User: The target is a coil containing protein from unclassified Zobellviridae.

Target sequence: MATSKITMAHAQGISGYDANGVRFGVFHGQIVDLKKTPSGCNIILETGEKISMDMCFNRLGKILKDTRGQ

Starting antibody Fv, numbered sequentially along each chain: VH: EVQLVESGGGLVQPGGSLRLSCSASGFTFSKYEMHWVRQVPGKGLVWISFTNNKQTDTAYADSVRGRFIISRDNAKNTLYLEMNNLRGEDTAVYYCARIGRTSGDWGQGTLVTVSS VL: DIQLTQSPDSLAVSLGERATINCKSSQSLYLEWLGRNRLNWYQQRPGQPPRLLIHWASTRASGVPDRFSGSGFGTDFTLTITSLQAEDVAIYYCQQDDDGIITFGQGTKLEIK

Modelled complex:
């Protein structure tokens, strides 16, 4: 059972694994929204692509807020 | 340079059908969600539809839902709008657009006139 | 549904002077986790497609002169055009997107007095 996680979070961006266990890495500039879903949240990219996370919305939102502010 | 070129507009009678095409170049079309927006001459911009990059998520404005069908062919870098059961209020310039939070690329538009 | 209401519907301003256009959203457009307001401004000159002027409420798009500026927070936003020039005659729209669903304001027509 895949569990999403953020493995690196810093001023340029974040990386980790999505809800399907697929590795991802994105710059903060690519991220344009975070949307709550029944199973967690989606990271929304400028292209309209979504990274599905089974991680708590408030937890991921705090990671984005804290690392984007660095 | 991003280029979007619409075609397929013209004169059509009420109740008729028309298919619009939008040829895209200058970016990786298959990565981006795409939109149709229309504008009645002399009036404002009205969003009508989008489709995501893989055509697994689509949405329509209420005024066109059930009558218009957005689709795309990523191999041909082409966005489509199938318009059915056309009405006078569908008369407008139709724009193909790549719209995001930080991007806004538009074609020149194609005129659709629905008249008896 | 998010509604955007612009004011005024039209205005006439002398060359070289300042124009101010307001946009009010029915819901907050502030994204706390990103520290940004998801509100854009477009210019549409007669006979042309829309041109993106401002994104994230206050960031000028590439190639846009610095006489165009955007400001605001949450539900209230302003486009300011200083040193007005003849080529600024256009209709201006505010715009937001939410899950691919896009809303435009009704437009503000700017003319030279």

Every structure and effect discussed here is predicted, and none comes from a binding measurement.

The first mutant is light L34P, at a CDR-L1 leucine that rests against the target's Arg68. What happens?

Advisor: Predicted binding is much weaker, and the mutant has no reliable docked position. Proline offers less reach than leucine and restricts the backbone, and either could unsettle this loop. The starting design remains the current lead.

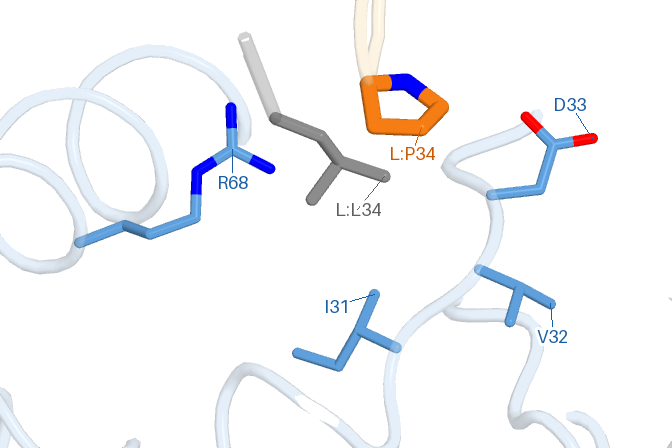
Light L34P, with the old side chain in gray, the new one in orange, and target Ile31, Val32, Asp33 and Arg68 in blue. The close-ups each come from a single predicted structure, whose polar contacts are dashed; the discussion ignores those that don't recur across predictions.

User: What about heavy K31Y with heavy Y32L? In CDR-H1, Lys31 only grazes the target's Thr47 and Glu49, while Tyr32 lies against Thr47.

Advisor: The predicted effect is strongly negative, and the antibody's placement becomes uncertain. Losing the ring against Thr47 is a plausible cause, but the two swaps cannot be judged separately here.

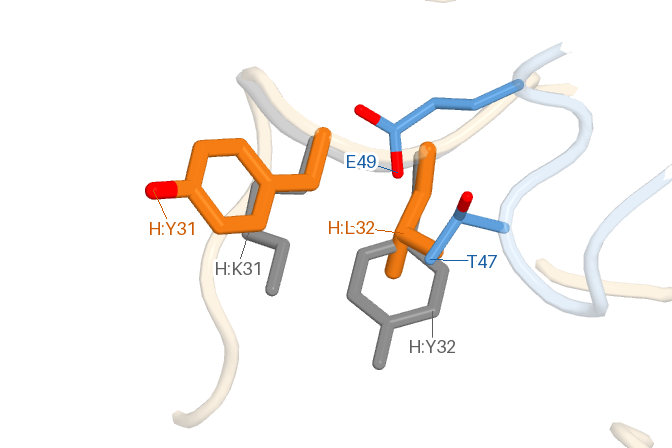
Heavy K31Y and Y32L, laid onto the earlier design's pose, near target Thr47 and Glu49.

User: Heavy Asp57, in CDR-H2, forms a salt bridge with the target's Lys50. How does D57Y fare?

Advisor: Predicted affinity is lower. Tyr57 finds no lasting contact with the target, although light Asp99 gains a salt bridge to target Lys35. The likely cost is the missing negative charge opposite Lys50.

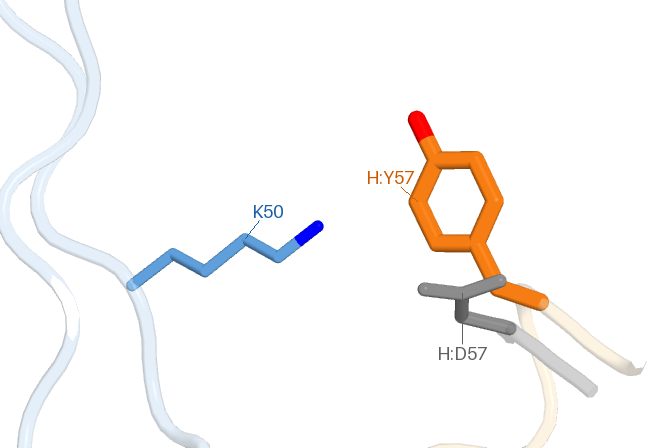
Heavy D57Y beside target Lys50.

User: Suppose light Leu34, the residue against the target's Arg68, is changed by L34A.

Advisor: Predicted binding is far weaker, with no dependable pose. Alanine does not constrain the backbone as proline does, so the two results together suggest that leucine's larger nonpolar side chain is what matters.

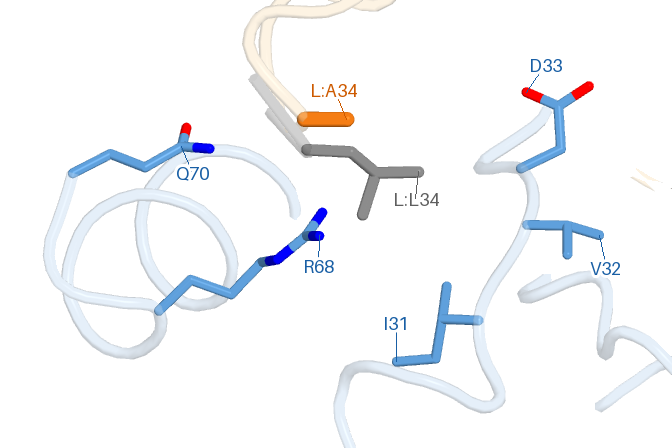
Light L34A near target Ile31, Val32, Asp33, Arg68 and Gln70.

User: Heavy Thr102, in CDR-H3, hydrogen-bonds to the target's Glu46 through both backbone and side chain. What does T102M do?

Advisor: Predicted binding is stronger, and this mutant becomes the current lead. Met102 gives up those bonds and packs against target Val32 and Glu46, while heavy Tyr32 picks up a hydrogen bond to Glu46. A long, flexible side chain probably covers the nonpolar surface here better, and the glutamate still has a polar partner.

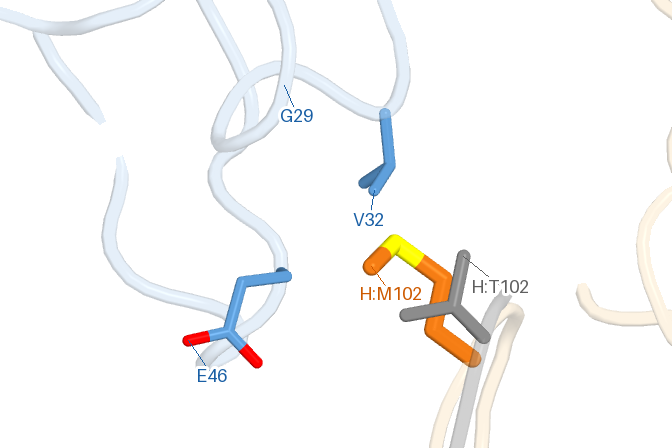
Heavy T102M with target Gly29, Val32 and Glu46.

User: In the current lead, light Trp33 of CDR-L1 contacts the target's Ile31, Val32, Asp33, Leu34, Gly61 and Leu64, and its backbone hydrogen-bonds to Arg68. What comes of W33N?

Advisor: Predicted affinity is much lower, and no convincing complex emerges. A small polar amide presumably cannot cover the broad, mostly nonpolar patch that the indole ring spans.

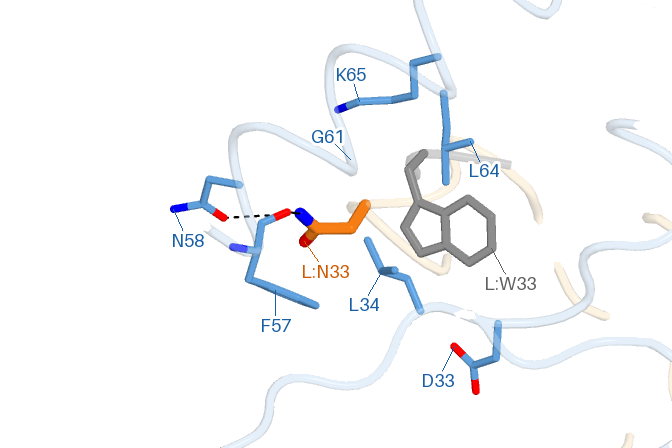
Light W33N facing target residues that include Leu34, Phe57, Gly61 and Leu64.

User: And heavy D57E, at the aspartate paired with the target's Lys50?

Advisor: The predicted effect is positive, so this swap joins T102M in the current lead. Glu57 keeps the salt bridge to Lys50, while light Glu32 loses its own to target Lys65. The extra methylene may let the charges meet more comfortably, though the contacts alone do not explain the gain.

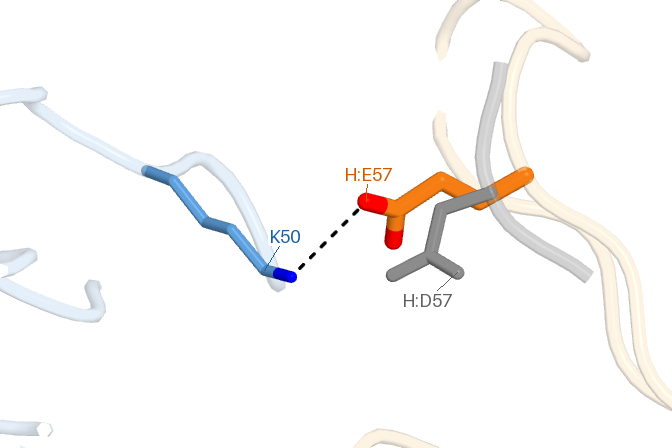
Heavy D57E beside target Lys50.

User: Light Trp33 now only brushes the target's Phe57, Gly61 and Lys65. How does W33Q compare?

Advisor: Predicted binding is weaker. Gln33 packs against target Leu34 and Phe57, and its backbone hydrogen-bonds to Arg68. Heavy Met102 shifts from target Glu46 to Val32, light Asp98 loses its salt bridge with target Lys35, and light Asp99 comes close to the like-charged target Asp33. As with asparagine, an amide seems a poor substitute for the ring, here perhaps because the surrounding contacts rearrange.

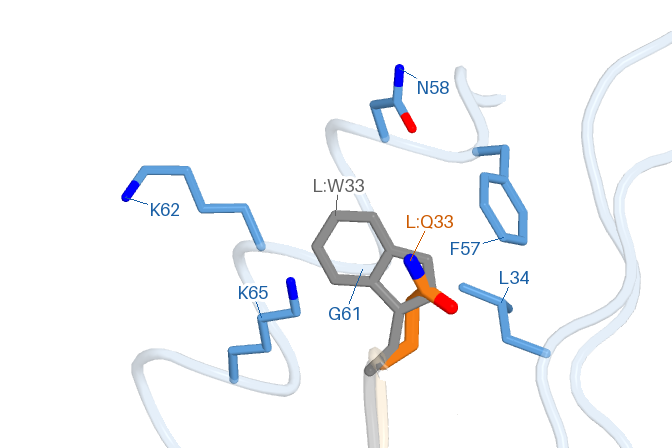
Light W33Q near target Leu34, Phe57, Gly61 and Lys65.

User: Heavy Gly100, in CDR-H3, has no consistent contact with the target. What is the effect of G100Y?

Advisor: It is predicted to be strongly negative. Tyr100 does pack against target Val32 and Ile44, light Glu32 regains Lys65, and light Leu34 reaches Ile31. However, heavy Glu33 loses both its backbone hydrogen bond to target Thr47 and its contact with Gly48, and light Leu31 leaves target Asp33. The bulky ring probably makes room for itself by displacing more valuable contacts.

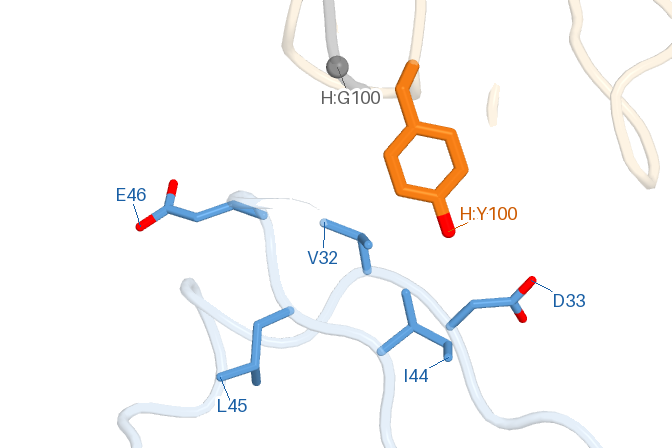
Heavy G100Y with target Val32, Asp33, Ile44, Leu45 and Glu46.

User: Take heavy K31S together with light W33K. Heavy Lys31 is at the fringe of the target's Thr47 and Glu49, and light Trp33 lightly touches its Phe57, Gly61 and Lys65.

Advisor: Predicted affinity is far lower, and the binding position is unresolved. A lysine near target Lys65 could be repelled, and losing the tryptophan fits the earlier results, but a contribution from K31S cannot be excluded.

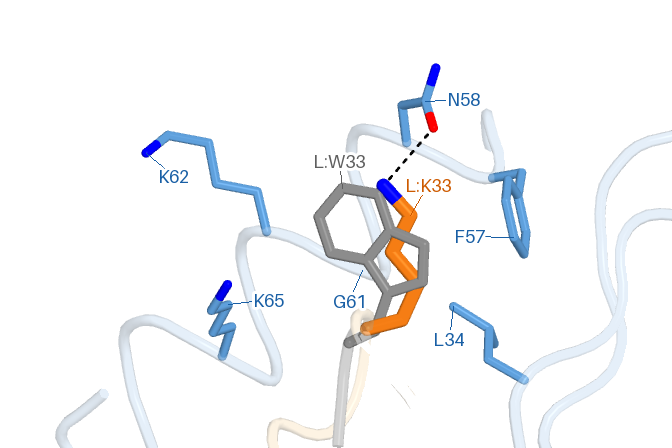
Light W33K near target Leu34, Phe57, Gly61, Lys62 and Lys65.

User: How about heavy E33L plus heavy R101Y? Glu33 makes a backbone-to-backbone hydrogen bond with the target's Thr47 and contacts Gly48. Arg101 packs against the target's Val32, hydrogen-bonds to its backbone, and forms a salt bridge with target Asp33.

Advisor: Predicted binding is stronger, and both swaps are carried into the current lead. Leu33 keeps the same contacts, as a backbone bond needs no particular side chain. Tyr101 packs against target Val32 and Asp33 and hydrogen-bonds to the latter. On the light chain, Glu32 recovers its salt bridge to target Lys65, Leu34 meets Ile31, and Asp99 meets Ile44. The interface may fit more snugly overall, but neither swap can take the credit alone.

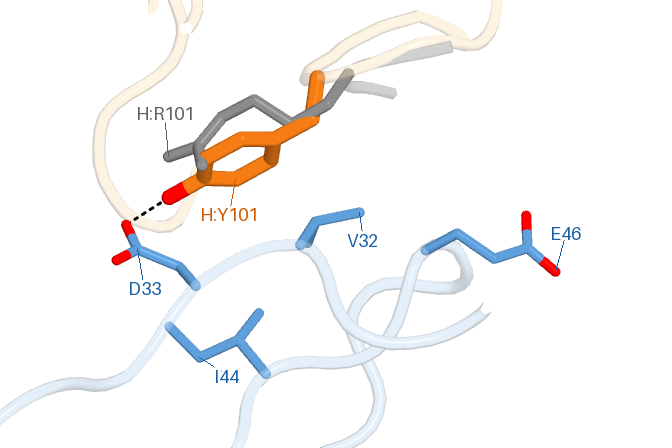
Heavy R101Y with target Val32, Asp33, Ile44 and Glu46.

User: What does heavy Y32V do on its own, at the tyrosine lying against the target's Thr47?

Advisor: It makes predicted binding much weaker and leaves the docking uncertain. Valine is probably too short to replace the ring against Thr47, which also fits the earlier mutant containing Y32L.

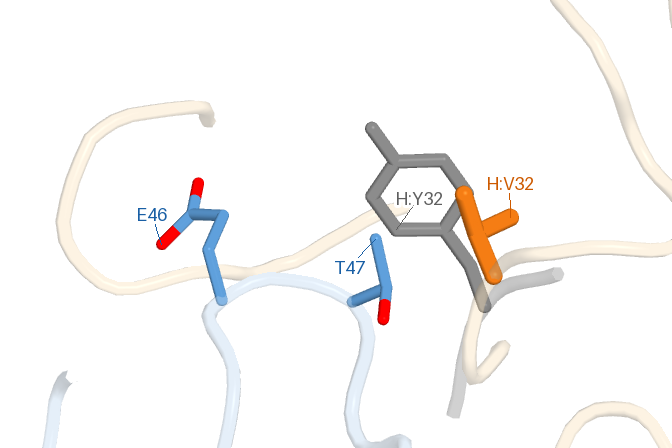
Heavy Y32V near target Glu46 and Thr47.

User: Heavy Tyr101 sits against the target's Val32 and Asp33 and hydrogen-bonds to that aspartate. What happens with Y101F?

Advisor: The predicted effect is negative by a wide margin. Phe101 keeps Val32 and makes a backbone hydrogen bond to target Glu46, but loses Asp33, and light Asp99 comes away from target Ile44. Only the hydroxyl is removed, so its bond to Asp33 probably holds the ring in place.

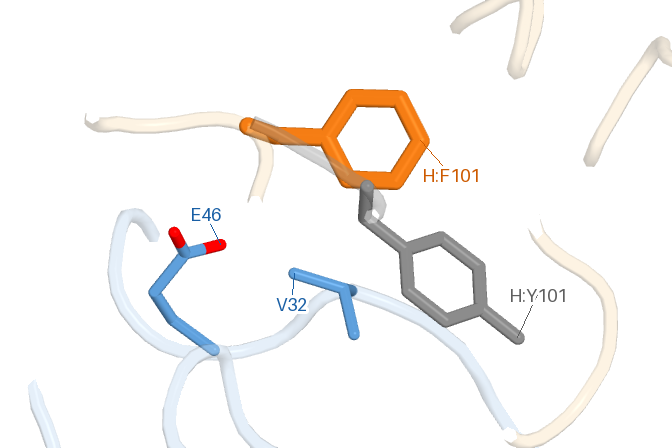
Heavy Y101F, with the old binder laid onto the new pose, near target Val32 and Glu46.

User: And heavy Y32L combined with heavy Y101L? The first tyrosine contacts the target's Thr47, and the second its Val32 and Asp33.

Advisor: Predicted affinity is much lower, with no trustworthy arrangement of the complex. Leucine supplies neither a ring nor a hydroxyl. Single swaps at each position are already costly, so both may contribute.

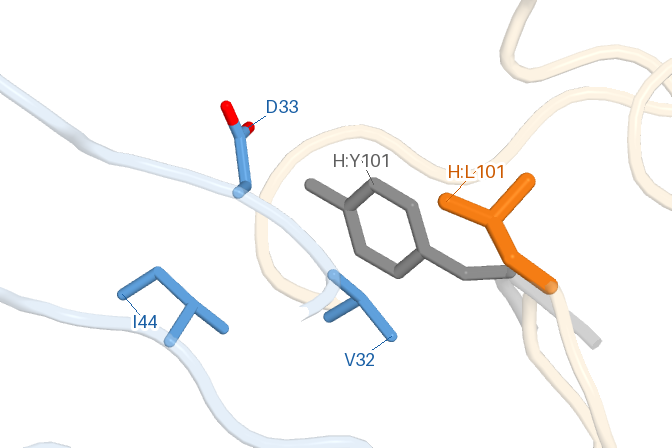
Heavy Y101L near target Val32, Asp33 and Ile44.

User: What about heavy Y101W, again at the tyrosine that touches the target's Val32 and bonds to its Asp33?

Advisor: Predicted binding is far weaker. Trp101 retains only the packing against Val32, and light Asp99 again loses target Ile44. Tryptophan can donate a hydrogen bond, but its donor is apparently in the wrong place for Asp33.

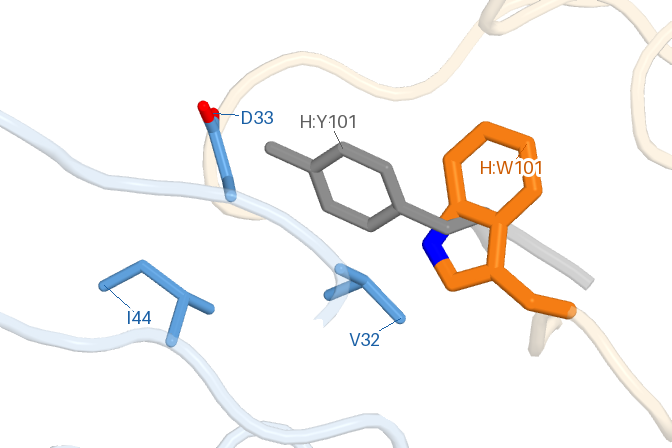
Heavy Y101W near target Val32, Asp33 and Ile44.

User: Which design is best overall?

Advisor: The one carrying heavy E33L, D57E, R101Y and T102M, with the light chain unchanged. Its predicted binding is much stronger than the starting design's, and its interface is modelled with confidence.

Final sequence: VH: EVQLVESGGGLVQPGGSLRLSCSASGFTFSKYLMHWVRQVPGKGLVWISFTNNKQTETAYADSVRGRFIISRDNAKNTLYLEMNNLRGEDTAVYYCARIGYMSGDWGQGTLVTVSS VL: DIQLTQSPDSLAVSLGERATINCKSSQSLYLEWLGRNRLNWYQQRPGQPPRLLIHWASTRASGVPDRFSGSGFGTDFTLTITSLQAEDVAIYYCQQDDDGIITFGQGTKLEIK

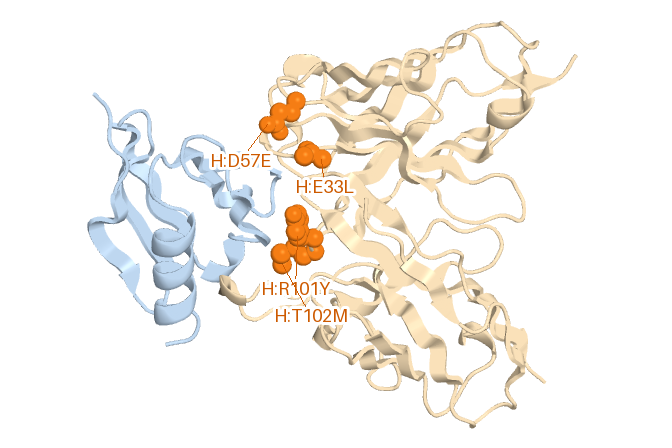
The final complex, with the target in pale blue, the binder in pale orange, and side chains that differ from the start as orange spheres.

User: So what does this target want from a binder?

Advisor: On the heavy chain, the predictions favor tyrosine at 101, packing on target Val32 and hydrogen-bonding to Asp33, and methionine at 102 against Glu46. The target's Thr47 and Gly48 are held by the ring of heavy Tyr32 and by heavy Leu33, whose backbone bonds to Thr47. Target Lys50 prefers an acid at heavy 57, with glutamate ahead of aspartate.

On the light chain, they favor large nonpolar side chains in CDR-L1: Trp33 against target Leu34, Phe57 and Gly61, and Leu34 against target Ile31 and Val32. Light Glu32, Asp98 and Asp99 pair with target Lys65, Lys35 and Lys50 respectively, though no swap tests them.

The predictions argue against polar replacements for light Trp33, shrinking light Leu34 or heavy Tyr32, removing the charge at heavy 57, and putting a bulky ring at heavy Gly100. At heavy 101, they disfavor aromatic side chains that cannot make the hydrogen bond to target Asp33.